# A nanobody against CCR4-NOT transcription complex subunit 9

The site on CCR4-NOT transcription complex subunit 9 posed a problem of mixed chemistry. Its helices and loops set nonpolar side chains beside charged ones and exposed backbone, so a binder had to cover greasy surface without stranding polar groups. The binder was a 125-residue nanobody (VHH).

Target sequence: VATFILQKILLDDTGLAYICQTYERFSHVAMILGKMVLALSKDPSARLLKHVVRCYLRLSDNPRAKEALRQCLPDQLKDSTFLPVLKDDNTTKRWLSQLIKNLQEPGLADPRTIAMPQ

Starting nanobody: EVQLVESGGGLVQPGGSLRLSCAASGVTFSAYIMGWFRQAPGKGREFVATHSNIAGIGRTNYADSVKGRFTISRDNAGNSVYLQMNSLRAEDTAVYYCLFLRVTDEWFSEENRYWGQGTQVTVSS

Structure prediction before any mutation:
């Protein structure tokens, strides 16, 4: 329930802008989502995971949140942890693939490029 | 005002070890990226290792050329980051710079990026 409400707020342009206006607001949301990913790795739910992935994907639409997500997206979303849970959920698989692709470009917060803009 | 002071550089034989320290003052560590970059003569500054804490997630990253040989760590209570360098090679010769990037409500601004003065590491027989 709380995750569905968070998703609805983030899908609204004004909601995303408000959450991402400051790092503090973003970090509270990102910490909640991160805790949910950890819990899901231990007690999987395809439906809940779908909402979590959509929230992360929406956050990545904001350029500053995208930069921070390169450092804080849980590793379980990038490895094979959830592949069995998503076996029959092509929509969530597409969203997760798009999220990972969105985060691959280097940015100001990427350790590999911080000192070397060229 | 944030100040970074590196120490621990020096001359060492191939296969040897050094431990670099970076002491930060004037900081409160809530969200950050902190680490080490190096610059060999005639080359650009290159990434070595970082430790970050963003949205409660601690993460380390290493350049491929140092994985398995170098270890970054941080003082849990303090304002220092360390680089343990083992199995040193001639190609590791460089000036090593400490980086601190503080994340504030204005996010990743240039005003919150700080560099130390550098410490020389020379690996030679």
């Amino acid at each position: 329930v709380a995750t569905f409400i968070l998703q609805k707020i983030l899908l609204d342009d004004t909601g995303l802008a408000y959450i991402c206006q400051t790092y503090e607001r973003f970090s509270h949301v990102a910490m909640i989502l991160g805790k949910m990913v950890l819990a899901l790795s231990k007690d999987p739910s395809a439906r809940l995971l779908k909402h979590v992935v959509r929230c992360y994907l929406r956050l990545s639409d904001n350029p500053r949140a995208k930069e921070a997500l390169r450092q804080c997206l849980p590793d379980q979303l990038k490895d094979s942890t959830f592949l069995p849970v998503l076996k029959d959920d092509n929509t969530t698989k597409r969203w997760l693939s798009q999220l990972i692709k969105n985060l691959q470009e280097p940015g100001l917060a990427d350790p590999r490029t911080i000192a070397m803009p060229q | 005002e944030v100040q970074l002071v590196e120490s621990g550089g020096g001359l060492v034989q191939p296969g040897g070890s050094l431990r670099l320290s970076c002491a930060a003052s004037g900081v409160t560590f809530s969200a950050y990226i902190m680490g080490w970059f190096r610059q060999a003569p005639g080359k650009g500054r290159e990434f070595v290792a970082t430790h970050s804490n963003i949205a409660g997630i601690g993460r380390t990253n290493y350049a491929d050329s140092v994985k398995g040989r170098f270890t970054i760590s941080r003082d849990n209570a303090g304002n220092s980051v360390y680089l343990q360098m083992n199995s040193l090679r001639a190609e590791d010769t460089a000036v090593y710079y400490c980086l601190f990037l503080r994340v504030t409500d204005e996010w990743f601004s240039e005003e919150n990026r700080y560099w130390g003065q550098g410490t020389q590491v020379t690996v030679s027989s």

All structures and binding effects described here were predicted by computation, and none was measured. Numbering runs sequentially along each chain and follows no antibody scheme. Each design was made from, and compared with, the best one so far, called the baseline.

## Around target Gln71 and Tyr23

The Ile33Gly/Arg59Gly design was severely impaired in predicted binding. In the starting nanobody, both residues rested on target Gln71. Arg59 also hydrogen-bonded to the backbone of target Gln71 and Leu73 and formed a salt bridge with target Asp75. Glycine removed both side chains, and no reliable complex emerged. The cost of each mutation could not be separated.

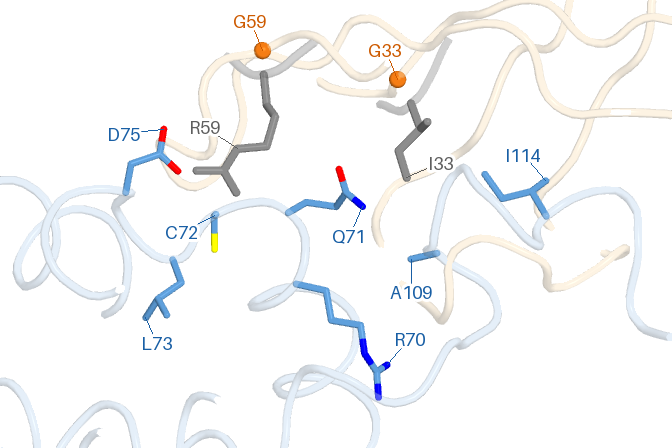
Ile33Gly/Arg59Gly laid onto the earlier pose, with old side chains gray, new ones orange, and target residues, including Gln71, Leu73 and Asp75, blue. In every panel, a dashed line is a polar contact in that particular model; the text goes by what most predictions agree on, which may be fewer bonds.

For modelled binding, Ala55Gly/Leu99Gly was harmful. Binder position 55 kept its backbone hydrogen bond to target Tyr23 but no longer touched target Ser27 and Cys72, while position 99 lost target Ile114. Reduced nonpolar contact at either place was a plausible cause.

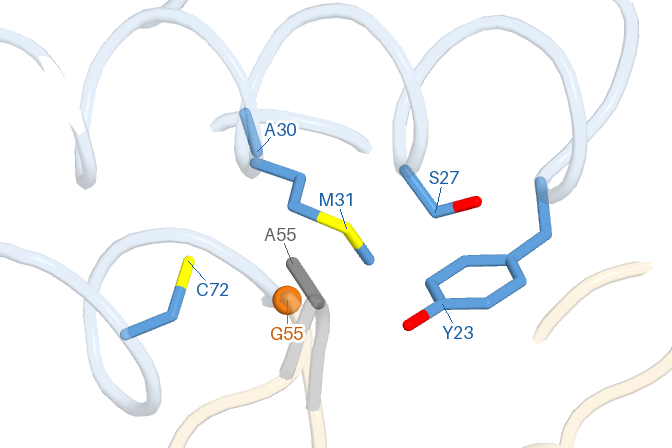
Ala55Gly beside target Tyr23, Ser27 and Cys72.

Ala31Val, compared with the baseline, was predicted to reduce affinity. The CDR1 alanine had lain against target Tyr23, whereas valine made no lasting contact. Binder Ile33 also lost target Gln71, and binder Asp105 lost its contact with target Thr22 and its bond to the Glu24 backbone. The branched side chain may have displaced the neighbouring loops.

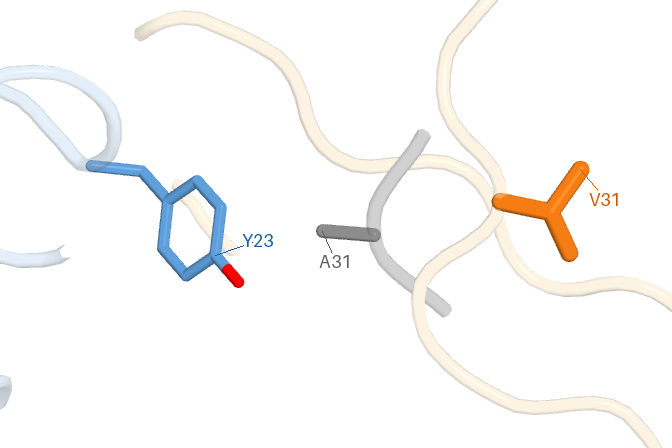
Ala31Val beside target Tyr23.

Applied to the same baseline, Ala31Met was predicted to be strongly detrimental. With methionine replacing the methyl group that had met target Tyr23, the nanobody could not be placed with confidence. Together with valine, this suggested little room at position 31.

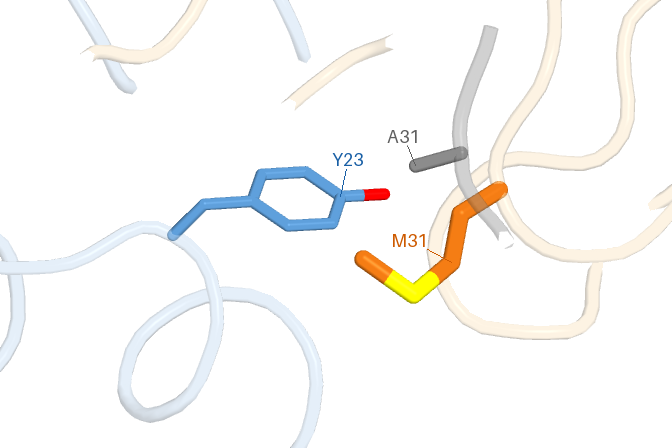
Ala31Met beside target Tyr23.

## CDR2 and CDR3 at target Cys72, Glu24 and Ile114

The Ile57Leu/Arg113Pro design was expected to lose much of its affinity. Binder Ile57 had touched target Cys72, and binder Arg113 target Ile114, but the mutant gave no dependable binding geometry. Proline may have distorted the base of CDR3, although a cost from leucine could not be excluded.

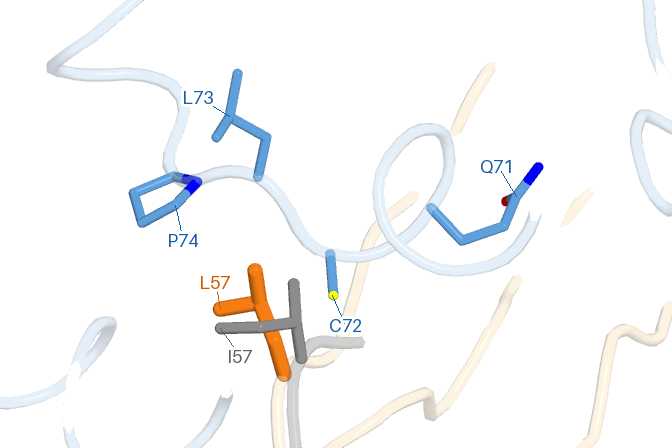
Ile57Leu near target Gln71, Cys72, Leu73 and Pro74.

For Ile57Tyr/Asp105Ser, computed affinity improved, and this design became the baseline. Tyr57 retained target Cys72, reached Pro74 and hydrogen-bonded to the Asp75 backbone. Binder Asp105 had touched target Thr22 and bonded to the Glu24 backbone, but it sat near that glutamate's negative charge. Ser105 instead bonded to Glu24 and paired backbone to backbone with target Tyr23. Wider aromatic contact, relief of repulsion, or both probably outweighed a lost contact between binder Phe47 and target Arg112.

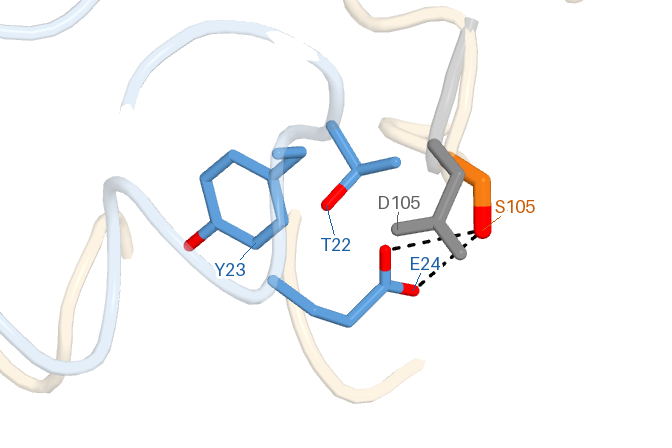
Asp105Ser near target Thr22, Tyr23 and Glu24.

The Ile54Tyr/Leu99Phe design was greatly impaired in modelled binding. Binder Ile54 had nestled among target Ala68, Gln71 and Cys72, and binder Leu99 had met target Ile114. No credible complex was obtained with the aromatic replacements, perhaps because one or both rings were too bulky.

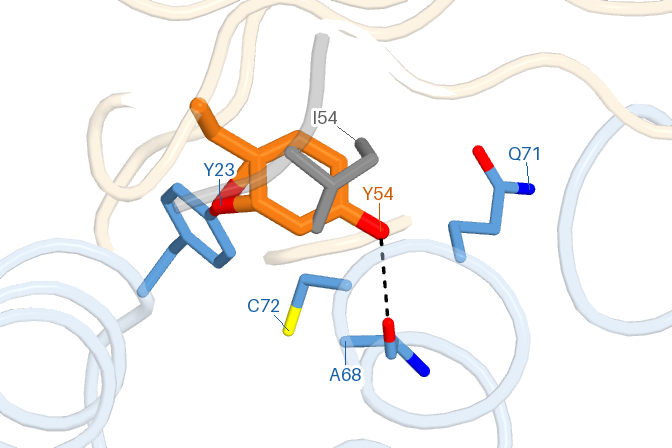
Ile54Tyr among target Tyr23, Ala68, Gln71 and Cys72.

## CDR1 and the flanks of the site

For predicted binding, Phe29Ser was beneficial, and it was carried forward. Neither residue at this CDR1 position made lasting contact with the target. Elsewhere, binder Ser52 settled against target Gln71, and binder Asn61 gained a hydrogen bond to it. The effect seemed indirect, and the contacts did not reveal how it arose.

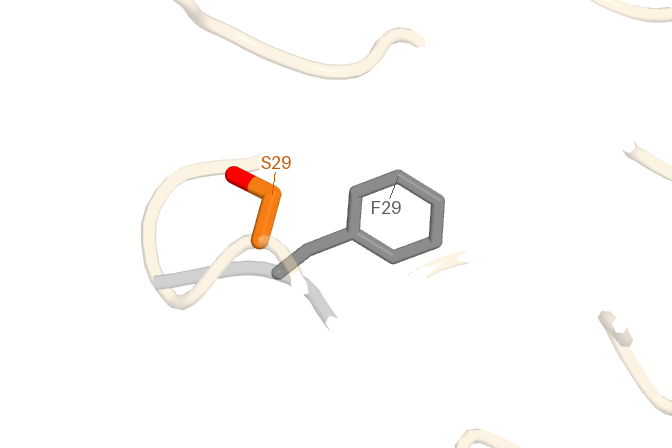
Phe29Ser, with no target residue close enough to be drawn.

Relative to this new baseline, Thr50Val/Tyr57Leu was predicted to reduce affinity. Binder Thr50 had only grazed target Pro111, and valine found no steady partner. Leu57 kept target Cys72 but gave up Pro74 and the bond to the Asp75 backbone. That loss was the likelier cause, and a new bond from binder Arg113 to the target Ile114 backbone did not make up for it.

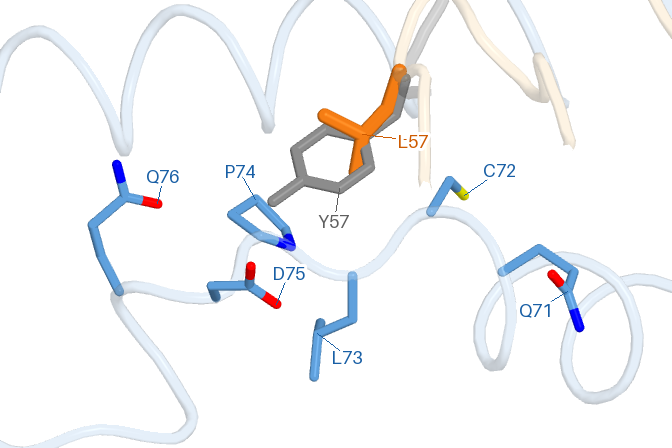
Tyr57Leu near target Cys72, Pro74 and Asp75.

Ser105Ala/Phe108Tyr was predicted to be detrimental to binding. Ala105 preserved the backbone pairing with target Tyr23 but had no hydroxyl for target Glu24. The ring at binder position 108 moved from target Glu67 and Ala68 to target Leu108 and Ala109, while binder Trp107 picked up Ala68. Either the missing bond or the shifted ring could have been responsible.

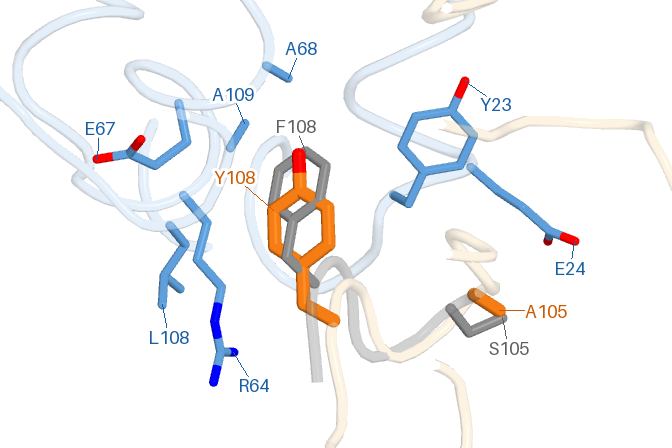
Ser105Ala/Phe108Tyr with target Tyr23, Glu24, Glu67, Ala68, Leu108 and Ala109.

## The target glutamates, Glu67 and Glu24

The Ile33Tyr/Leu99Met design was expected to gain affinity, and it became the baseline. Where Ile33 had touched only target Gln71, Tyr33 also lay against target Glu67 and Pro111 and hydrogen-bonded to the glutamate. Leu99 had merely brushed target Ile114, and Met99 made no persistent contact. Binder Leu101 and Phe108 both gained target Pro111, and Phe108 exchanged target Ala68 for Arg64. Tyrosine's ring and hydroxyl offered the more direct explanation, but neither mutation was tested alone.

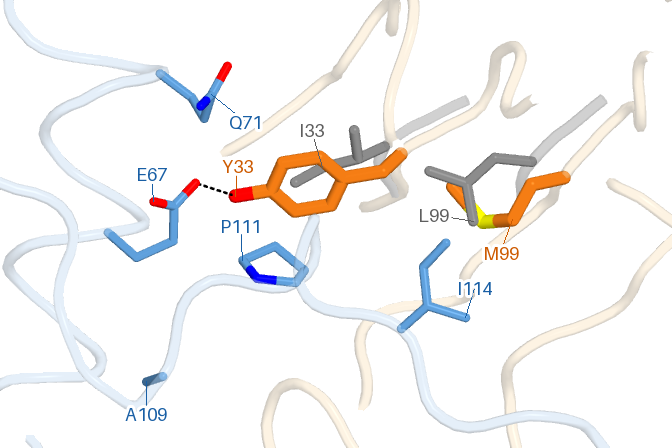
Ile33Tyr/Leu99Met with target Glu67, Gln71, Pro111 and Ile114.

For Val103Met/Ser105Leu, computed affinity declined. Met103 touched target Tyr23 as valine had. Leu105 made backbone bonds with target Tyr23 and Glu24, but offered the glutamate a hydrocarbon in place of serine's hydroxyl. Binder Phe108 also lost target Arg64 and Glu67, although binder Trp107 gained Ala68. A poorer polar match and a shift in CDR3 may both have contributed.

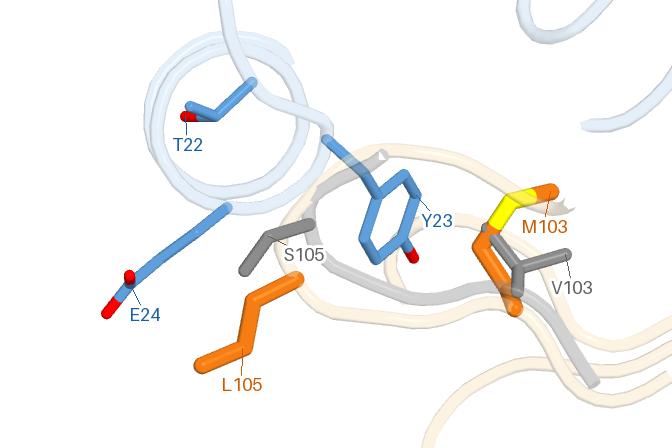
Val103Met/Ser105Leu beside target Thr22, Tyr23 and Glu24.

The Tyr33Glu/Ser105Ala design was badly impaired in predicted binding. It lacked the ring that had spanned target Glu67, Gln71 and Pro111, as well as the hydroxyl that had bonded to target Glu24, and its placement was uncertain. Repulsion between binder Glu33 and target Glu67 could explain why it fared so much worse than its baseline, though the alanine may have shared the blame.

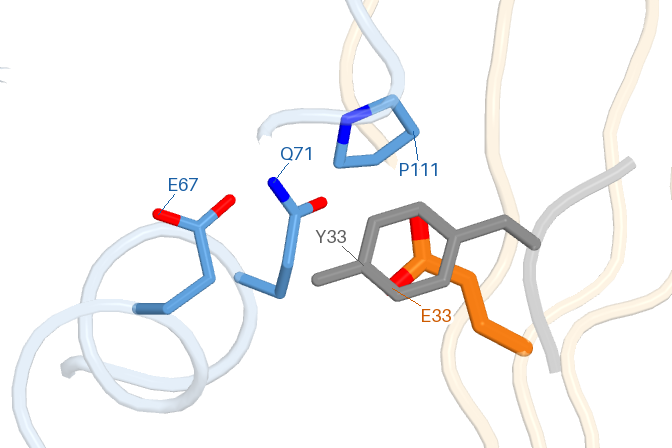
Tyr33Glu near target Glu67, Gln71 and Pro111.

## The patch around target Tyr23 and Phe26

For modelled binding, Ala55Asn/Trp107His was very harmful. Binder Ala55 had fitted against target Ser27 and Cys72, with a backbone bond to Tyr23. Binder Trp107 had contacted target Cys20, Thr22, Tyr23, Phe26, Arg64 and Ala65 and bonded to the Cys20 backbone. The mutant yielded no trustworthy complex. Asparagine may have crowded its site, and histidine may have underfilled the other.

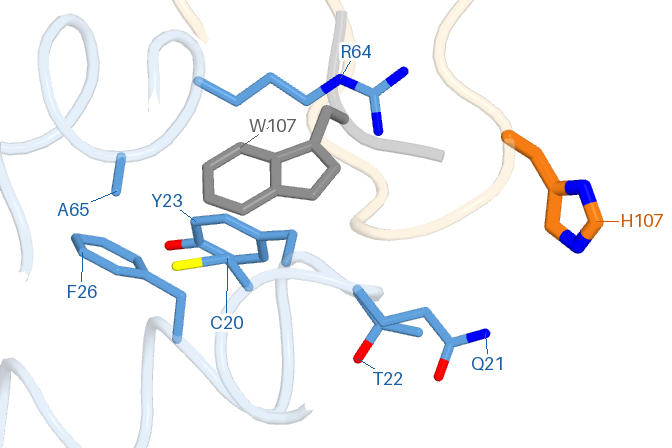
Trp107His laid onto the earlier pose, among target Cys20, Thr22, Tyr23, Phe26, Arg64 and Ala65.

Trp107Ser alone was predicted to reduce affinity sharply. Serine lost all of tryptophan's contacts and only skimmed target Gln21. Binder Phe108 left target Glu67 for Cys20, Gln21 and Thr22, while bonds from binder Tyr57 to target Asp75 and from binder Ser105 to target Tyr23 disappeared. The indole thus appeared both to fill this patch and to hold the wider interface in register.

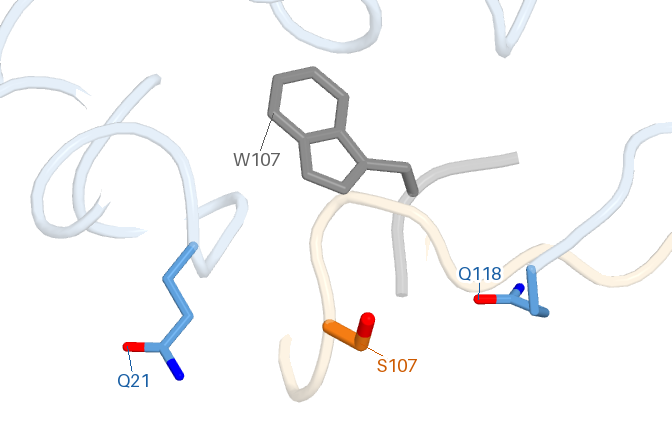
Trp107Ser with the old binder laid onto the new pose, near target Gln21 and Gln118.

## The whole interface

The best design carried Phe29Ser/Ile33Tyr/Ile57Tyr/Leu99Met/Asp105Ser. It was predicted to bind far better than the starting nanobody, with a confidently modelled interface.

Final nanobody: EVQLVESGGGLVQPGGSLRLSCAASGVTSSAYYMGWFRQAPGKGREFVATHSNIAGYGRTNYADSVKGRFTISRDNAGNSVYLQMNSLRAEDTAVYYCMFLRVTSEWFSEENRYWGQGTQVTVSS

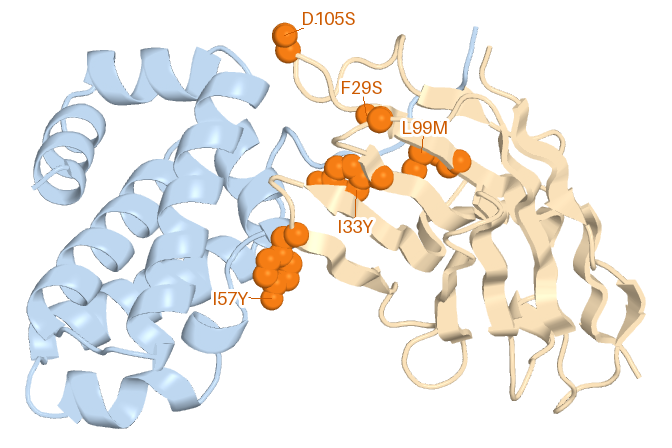
The final complex, with the target pale blue, the binder pale orange and side chains that differ from the start as orange spheres.

The predictions favored large aromatic side chains at the binder's main contacts. Trp107 sat against the target's Tyr23 and Phe26 patch, Tyr33 across target Glu67, Gln71 and Pro111, and Tyr57 along target Cys72, Pro74 and Asp75, each combining packing with hydrogen bonding. They also favored a small, neutral hydrogen-bond donor at binder position 105, alanine at 31 and 55, and serine over phenylalanine at 29. Binder Ile54, Arg59 and Phe108 were retained, with the arginine paired to target Asp75. Only positions 29, 31 and 107 were tested singly, so the other preferences were less certain.

The predictions disfavored enlarging binder Ala31, shrinking Trp107, stripping contact residues to glycine, and placing acidic side chains beside target Glu24 or Glu67.